The target was diadenosine tetraphosphate hydrolase from Actinomycetes.

Target sequence: MVIAHLSASFAVLGDTQFLPGYCVALTDRPRVQTLTDLPRADRLRFLSDMEMLGEAVERACSARDPAFRRVNLEILGNTDAILHAHVWPRYDWEPPNLVGMPVWLYPHNRWTDEKWHANSAHQKIKQQITTVLDQLLHENATRL

Starting minibinder sequence: MHVKDKIRLPIPGVEIEYDLKYNEKDGYFYVIINFKDDKGNTLEVKDRFKVKKGKGYNFMIAVNLVMAIFEALEEYKRRFL

In silico complex, binder last:
Amino acid sequence: MVIAHLSASFAVLGDTQFLPGYCVALTDRPRVQTLTDLPRADRLRFLSDMEMLGEAVERACSARDPAFRRVNLEILGNTDAILHAHVWPRYDWEPPNLVGMPVWLYPHNRWTDEKWHANSAHQKIKQQITTVLDQLLHENATRL
Amino acid sequence: MHVKDKIRLPIPGVEIEYDLKYNEKDGYFYVIINFKDDKGNTLEVKDRFKVKKGKGYNFMIAVNLVMAIFEALEEYKRRFL
């Protein structure tokens, strides 16, 4: 599900939702694999988009669930080599042996099992993130 | 698969909606992108893409979808902005 077009990216709802509110910022530049494929100004725009999406996820998820801990921000690309950033909300109800660890230590079935996939039940959290992101875009448009 | 949704843009007074549908008979994703602005302008853009089954399938659907949306947005800007 696509959320918004930002300055150098598209914000999308992640295809797995075992951590509800997981989002991705996808580059809007063709054939870009890493930040250093971009001119420096465009790197900074992408990083600003990632941070803004991170804040939107933090505000929406903390308002939705008092167990919200923090957002994890990651630019990896070892498997999917198109520039993208992961925005992972983290929660106190996560298993004790995983809550302090990178998300990638979760069993693989969190990505493959259909019960975790984003579907119509996630429209509300998507809309909550969209509302906050819209507020942040308005705030940044007044910063000159 | 059939997804219909609105997208937020940093352009005031412009609404965008996409409709994404998978056709099992030919294996294509069909996307229809509709713009409507506060001046009464409209634009409809149609596109289609195919994604190879396998590793990264869902990620590549998202990549192709945002690319189609971006191209349609550039067409809208060219016509009305």

All structures and outcomes here are computed predictions, and none was checked by measurement.

Engineered into the starting design, which served as the first reference, F59K greatly loosened predicted binding. Phe59, on the binder's helix, had nestled against the target's Leu26, Asp80, Ile82 and His84. With lysine there, the model could not place the binder reliably, probably because a flexible, charged side chain substitutes poorly for a ring in a partly hydrophobic pocket.

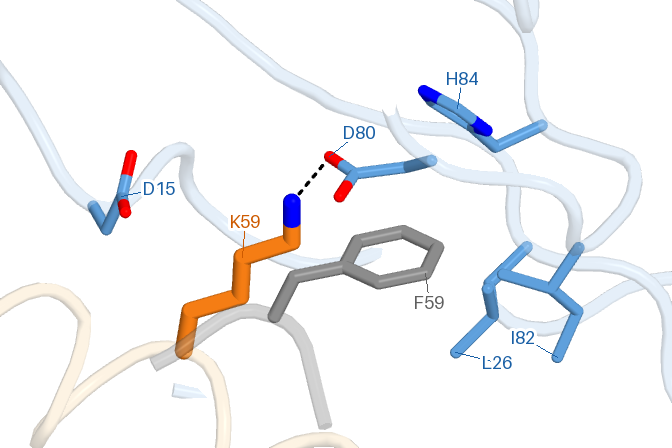
F59K with target Asp15, Leu26, Asp80, Ile82 and His84, showing the old side chain in gray, the new one in orange and target residues in blue. Throughout, dashed lines are the polar contacts of just the one model drawn; only those that persist from model to model count as bonds in the text.

The F70K variant's predicted grip was tighter than before, and it became the reference. Like the phenylalanine, this helix lysine lay against target His5 and Phe10, but it also formed a salt bridge with Asp28 and hydrogen-bonded to that residue's backbone. These bonds apparently outweighed the like charge of nearby target Arg29, which also gained a contact with binder Met67.

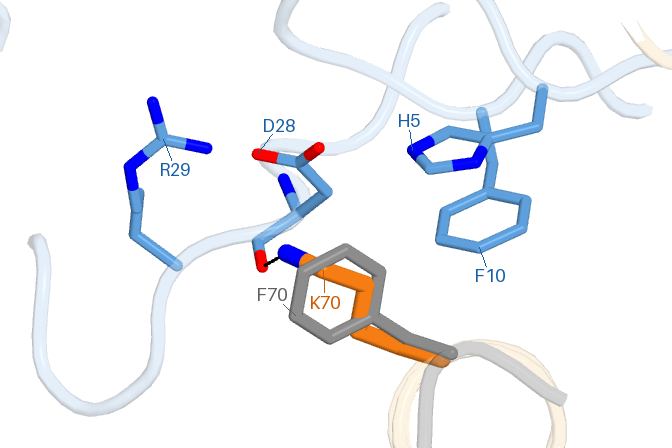
F70K with target His5, Phe10, Asp28 and Arg29.

My reading of the prediction was that P10W, F59Y and V66F together weakened binding severely. The binder's loop residue Pro10 had only grazed target His5, while Phe59 occupied its pocket and Val66 rested on target Phe10 and Leu26. All three side chains grew, so crowding was plausible, but there was no trustworthy complex to inspect.

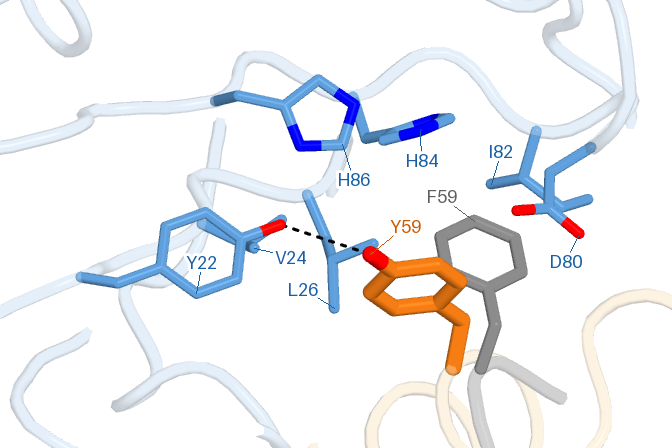
F59Y with target Tyr22, Val24, Leu26, Asp80, Ile82, His84 and His86.

Binding after D5F, P10F and K70Y was predicted to fall sharply, again without a dependable binding geometry. Aromatic rings replaced the loop proline and two charged binder residues, Asp5 and Lys70, which had paired with target Lys126 and Asp28, respectively. Losing those salt bridges may have mattered, though the mutations could not be judged separately.

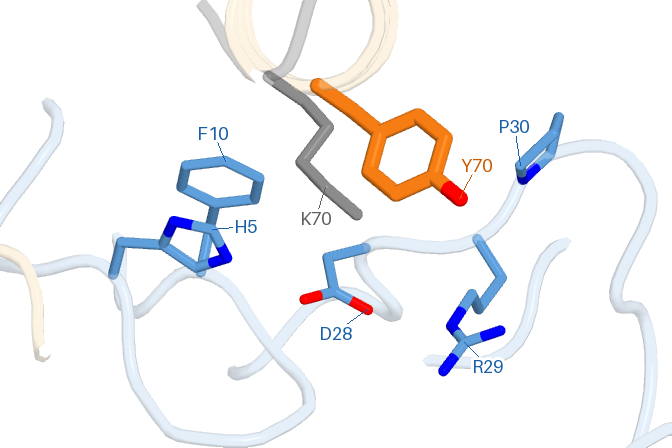
K70Y with target His5, Phe10, Asp28, Arg29 and Pro30.

When F59Y was modeled alone, the complex was strongly destabilized. Tyrosine still touched target Leu26, Asp80 and His84, and it added hydrogen bonds to His84 and the Ile82 backbone. However, both it and binder Met60 stopped packing against Ile82, and binder Lys55 and Met67 lost target Thr79 and Asp28, respectively. Accommodating the hydroxyl seemed to cost more than its bonds repaid.

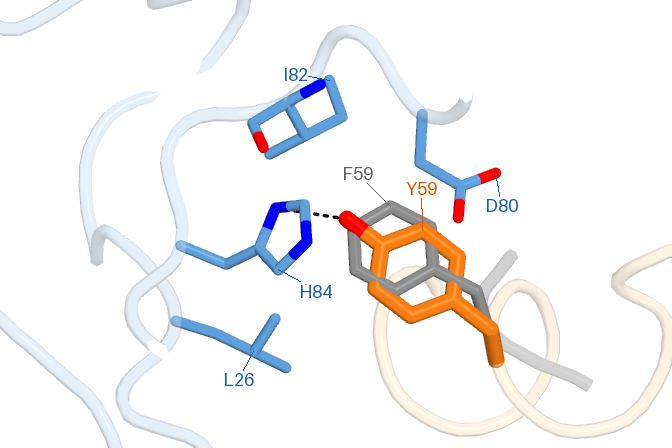
F59Y with target Leu26, Asp80, Ile82 and His84.

Built into the reference, R8V and M67E roughly preserved predicted binding, and the pair was not kept. On the binder's first strand, valine gave up arginine's salt bridge to target Asp134 but retained the backbone hydrogen bonds to Ile3 and His5. On the helix, glutamate lost methionine's hold on target Asp28, Arg29 and Pro30, and binder Lys70 lost its salt bridge and His5 contact. The contacts did not explain why this cost so little.

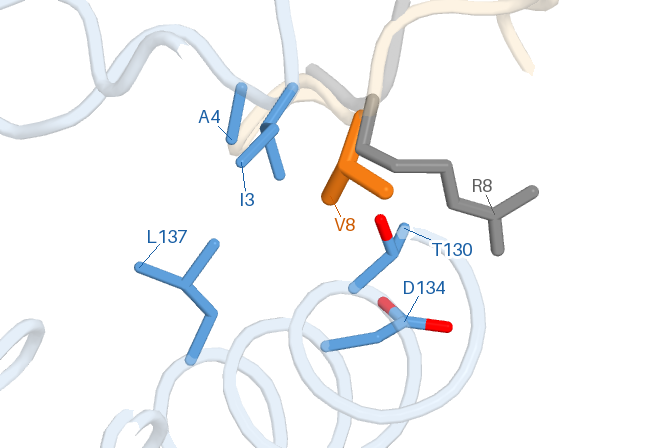
R8V with target Ile3, Ala4, Thr130, Asp134 and Leu137.

With R8V and M60Y, the modeled grip was tighter, and both mutations were carried forward. Binder Val8 again kept the backbone pairing and touched target Ala4 and Asp134, while Tyr60 on the helix met target Ile82 as methionine had. Valine's preference for strands or tyrosine's broader surface could have helped, but neither mutation was tried alone.

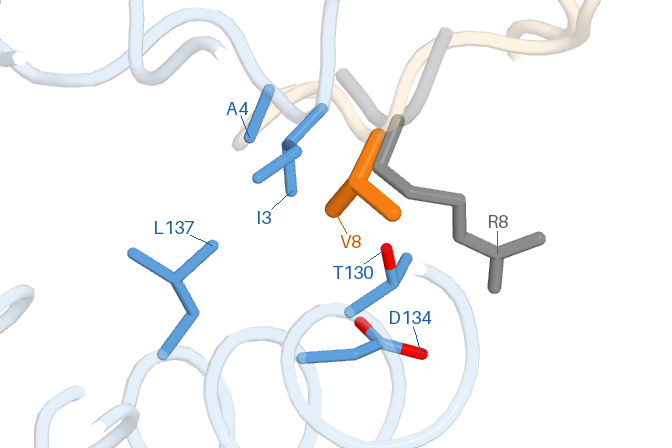
R8V beside target Ile3, Ala4, Thr130, Asp134 and Leu137.

Going by the model, L9H with V66E weakened binding greatly. The new loop histidine hydrogen-bonded to target His5, but the glutamate sat against target Phe10 and Leu26, where a carboxylate would probably shed water without finding a compensating charge. Binder Ile7, Met67 and Lys70 also lost some of their packing.

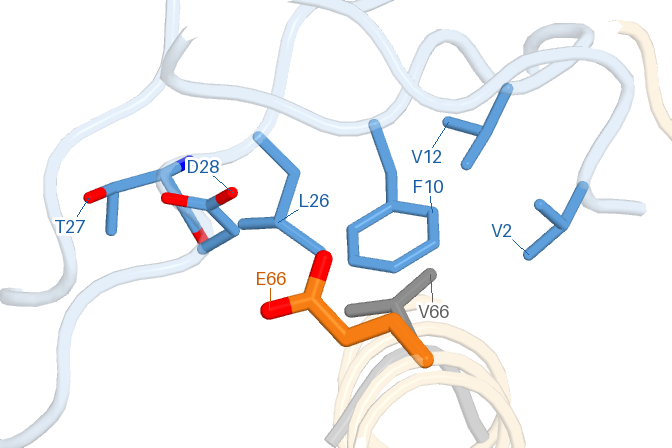
V66E with target Val2, Phe10, Val12, Leu26, Thr27 and Asp28.

Binding after I69Y and K70Q was computed to be much reduced. Binder Ile69 had touched target Val2 and Phe10, and tyrosine traded Val2 for packing and a hydrogen bond with His5. Next door, glutamine kept the bond to the target's Asp28 backbone but could not form the salt bridge. Either loss might have been responsible.

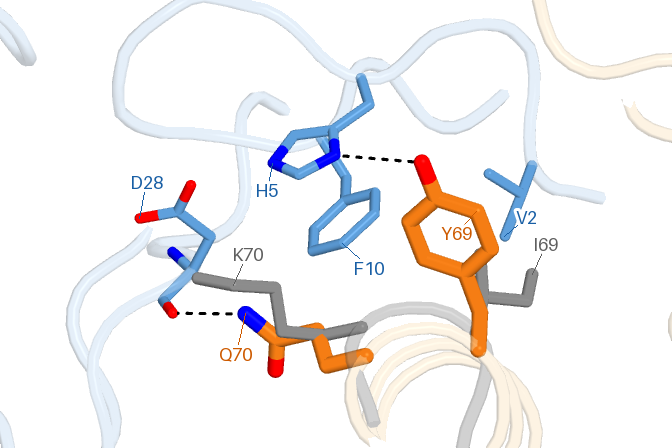
K70Q and I69Y with target Val2, His5, Phe10 and Asp28.

When L73I was modeled, the complex was about as stable as before, so the reference stayed. The helix leucine had reached only target His5, whereas isoleucine also reached Phe10. Meanwhile, binder Tyr60 slipped off target Ile82, which perhaps offset the gain.

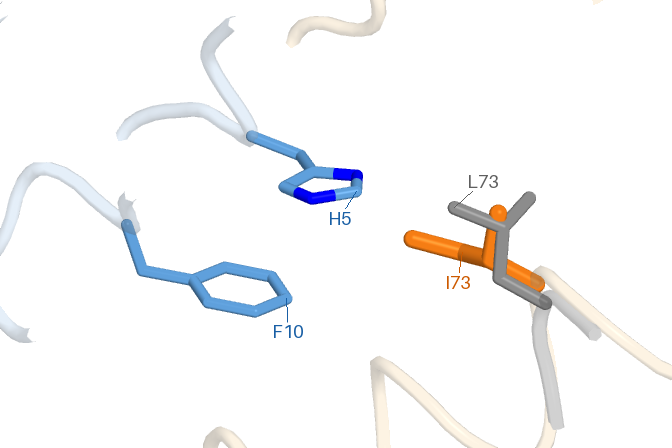
L73I with target His5 and Phe10.

Introduced into the reference, K70R loosened predicted binding. Arginine lay against target Phe10 and Asp28 and kept the hydrogen bond to the Asp28 backbone, but the salt bridge and His5 contact disappeared. Positive charge alone was apparently insufficient, and lysine's smaller tip may have been easier to position beside the carboxylate.

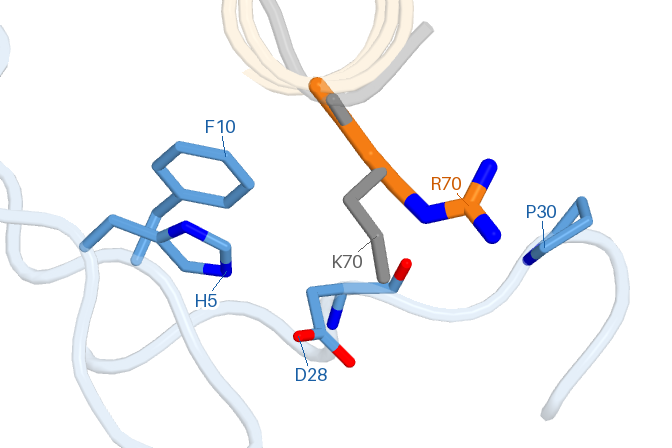
K70R with target His5, Phe10, Asp28 and Pro30.

The I7V variant's computed hold on the target was firmer, making it the new reference. This first-strand position touched target Val2 and Ala4 both before and after, so the contacts offered no clear reason. Possibly the smaller side chain let the paired strands settle together more comfortably.

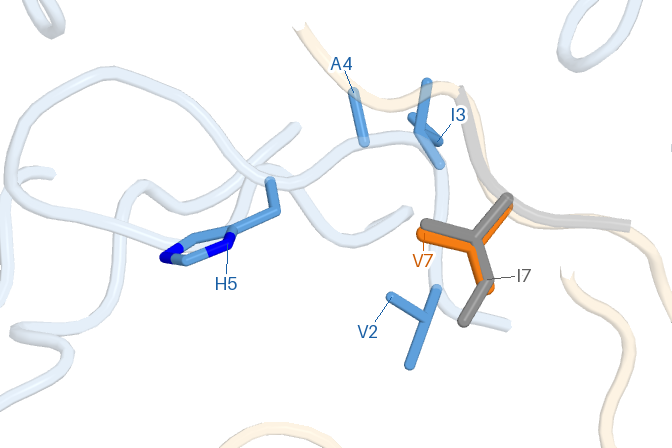
I7V with target Val2, Ile3, Ala4 and His5.

My expectation from the model was that D5W weakened binding considerably. On the binder's first strand, tryptophan spread across target Met1, Gln123 and Lys126, where aspartate had made a salt bridge to Lys126. Touching more of the target seemed a poor exchange for matching its charge at this largely polar spot.

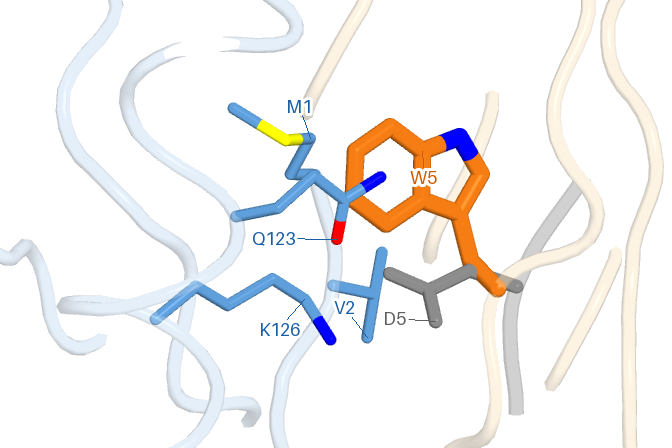
D5W with target Met1, Val2, Gln123 and Lys126.

After F59N and M67F, predicted binding dropped steeply. Binder Phe67 kept methionine's contacts with target Asp28, Arg29 and Pro30 and added Ile82. Binder Asn59, however, was left with just a hydrogen bond to target Asp80, while binder Tyr60 and Val63 lost Ile82 and Leu26, respectively. I suspected the vacated pocket, given the single mutations at position 59, although M67F was never tested separately.

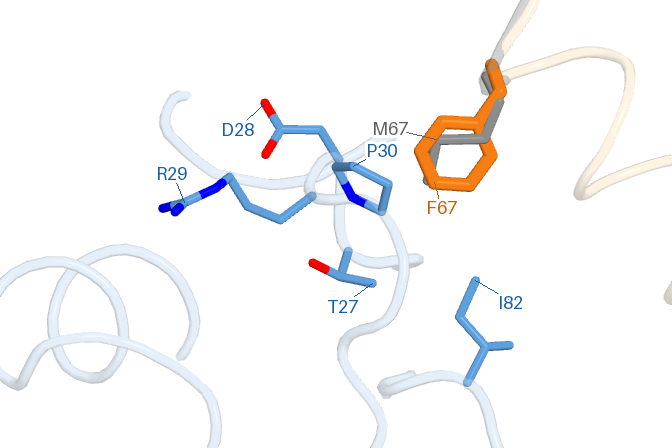
M67F with target Thr27, Asp28, Arg29, Pro30 and Ile82.

When K70I was modeled, the complex became far less stable. Isoleucine touched target Phe10 and Asp28 but could make neither of lysine's polar bonds, and it missed His5. Binder Met67 also came away from target Asp28 and Arg29, and binder Leu73 from His5, suggesting that the short, branched side chain disturbed how this stretch of helix sat.

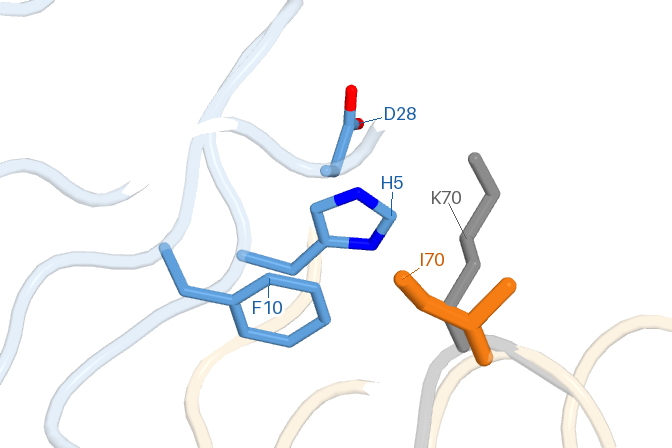
K70I with target His5, Phe10 and Asp28.

Placed in the reference by itself, K70Y loosened binding in the model. Tyrosine covered target His5, Phe10 and Asp28, much like the starting phenylalanine, but lacked lysine's salt bridge and backbone hydrogen bond. Binder Met67 also lost target Arg29. Ring packing apparently made up only part of what lysine had supplied.

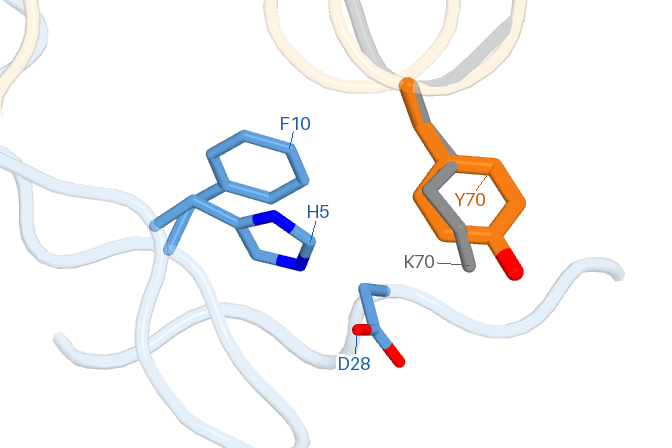
K70Y with target His5, Phe10 and Asp28.

The variant combining I16L, I69L and L73I had a tighter predicted grip and became the reference. Position 16, on the binder's second strand, made no lasting target contact either way. On the helix, Leu69 kept target Val2 and Phe10, and Ile73 added Phe10 to its His5 contact. Binder Pro10 and Lys70 gained packing against target His5 and Asp28, respectively. L73I alone had been neutral earlier, so the benefit may have come from the other mutations or the combination.

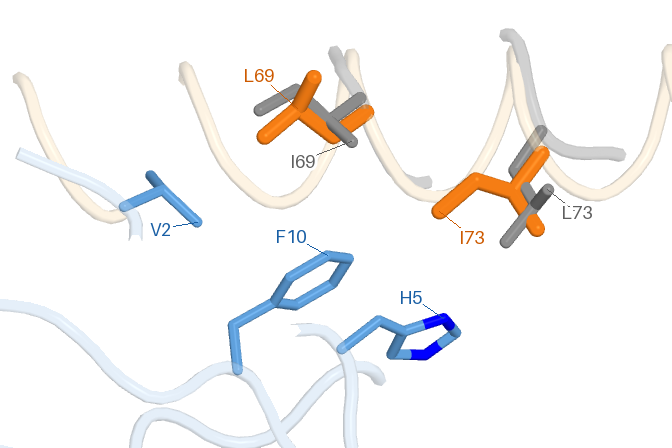
I69L and L73I with target Val2, His5 and Phe10.

My take on V66M, from the prediction, was that it weakened binding greatly. Methionine kept target Phe10 but lost Leu26, and its binder neighbor Met67 let go of target Asp28, Arg29 and Pro30. Since valine and methionine are both hydrophobic, the likelier problem was shape, with the longer chain fitting poorly between helix and target.

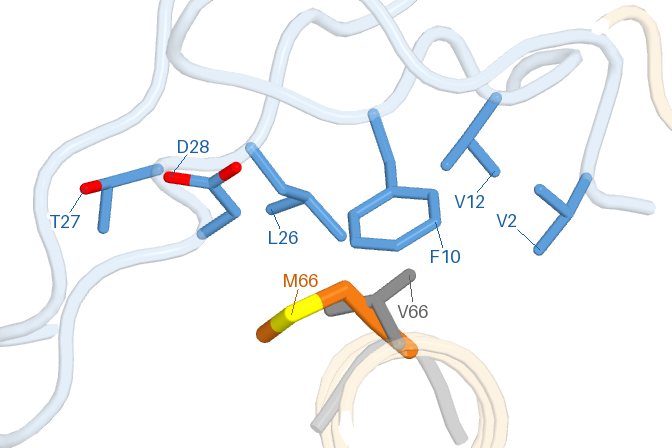
V66M with target Val2, Phe10, Val12, Leu26, Thr27 and Asp28.

Binding after V7I, Y60N and M67D was predicted to be far weaker. Restoring binder Ile7 undid a favorable mutation and here swapped contact with target Ala4 for Ile3. Binder Tyr60 had only brushed the target, and asparagine found no steady partner. Binder Asp67 lost methionine's packing, perhaps repelled by target Asp28, while binder Phe59 lost target Ile82. No single mutation could be blamed.

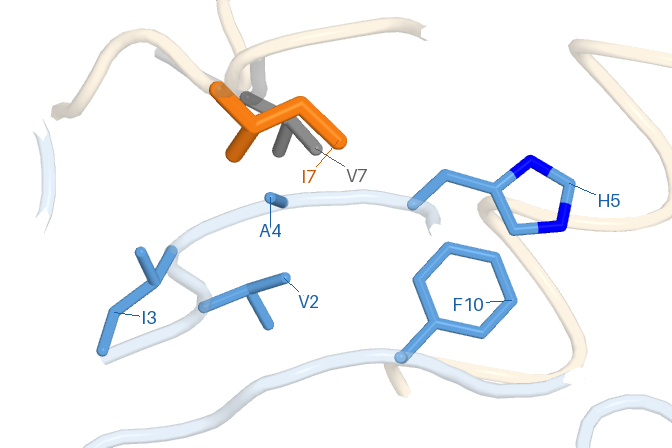
V7I with target Val2, Ile3, Ala4, His5 and Phe10.

The best design overall carried I7V, R8V, I16L, M60Y, I69L, F70K and L73I. It was predicted to bind far better than the start, with a confidently modeled interface.

Final sequence: MHVKDKVVLPIPGVELEYDLKYNEKDGYFYVIINFKDDKGNTLEVKDRFKVKKGKGYNFYIAVNLVMALKEAIEEYKRRFL

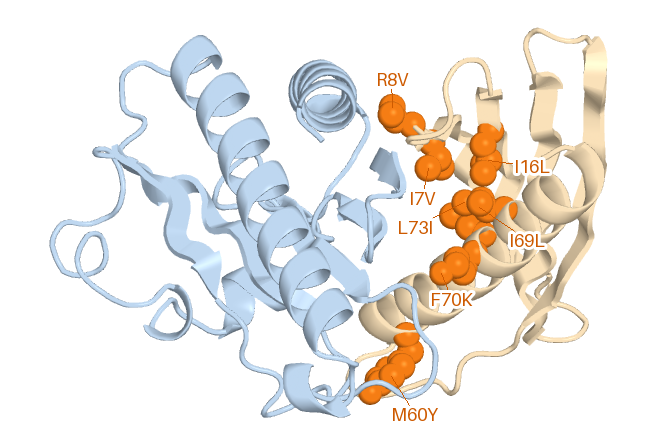
The final complex, with the target in pale blue, the binder in pale orange and side chains that differ from the start as orange spheres.

Overall, the predictions favored a binder that paired a strand with target Ile3 and His5 and laid a helix across the hydrophobic surface of Val2, Phe10 and Leu26. On that binder strand, they favored aspartate at position 5, facing target Lys126, and a small valine at 7. Position 8 paired through its backbone, and valine served there without arginine's charge.

On the binder's helix, they favored phenylalanine at 59 for the target's Leu26, Asp80, Ile82 and His84 pocket, and compact valine at 66. At 70 they preferred lysine, whose carbon chain could rest on target His5 and Phe10 while its amine engaged Asp28. Methionine at 67 and aliphatic residues at 69 and 73 completed the packing, although the evidence for those choices was less direct.

The changes to avoid were polar groups at binder position 59, even one added hydroxyl, longer or charged side chains at 66, an aromatic ring at 5, and any tested replacement for Lys70, including arginine. Extra contacts or hydrogen bonds did not improve predicted binding when they came at the expense of these close fits.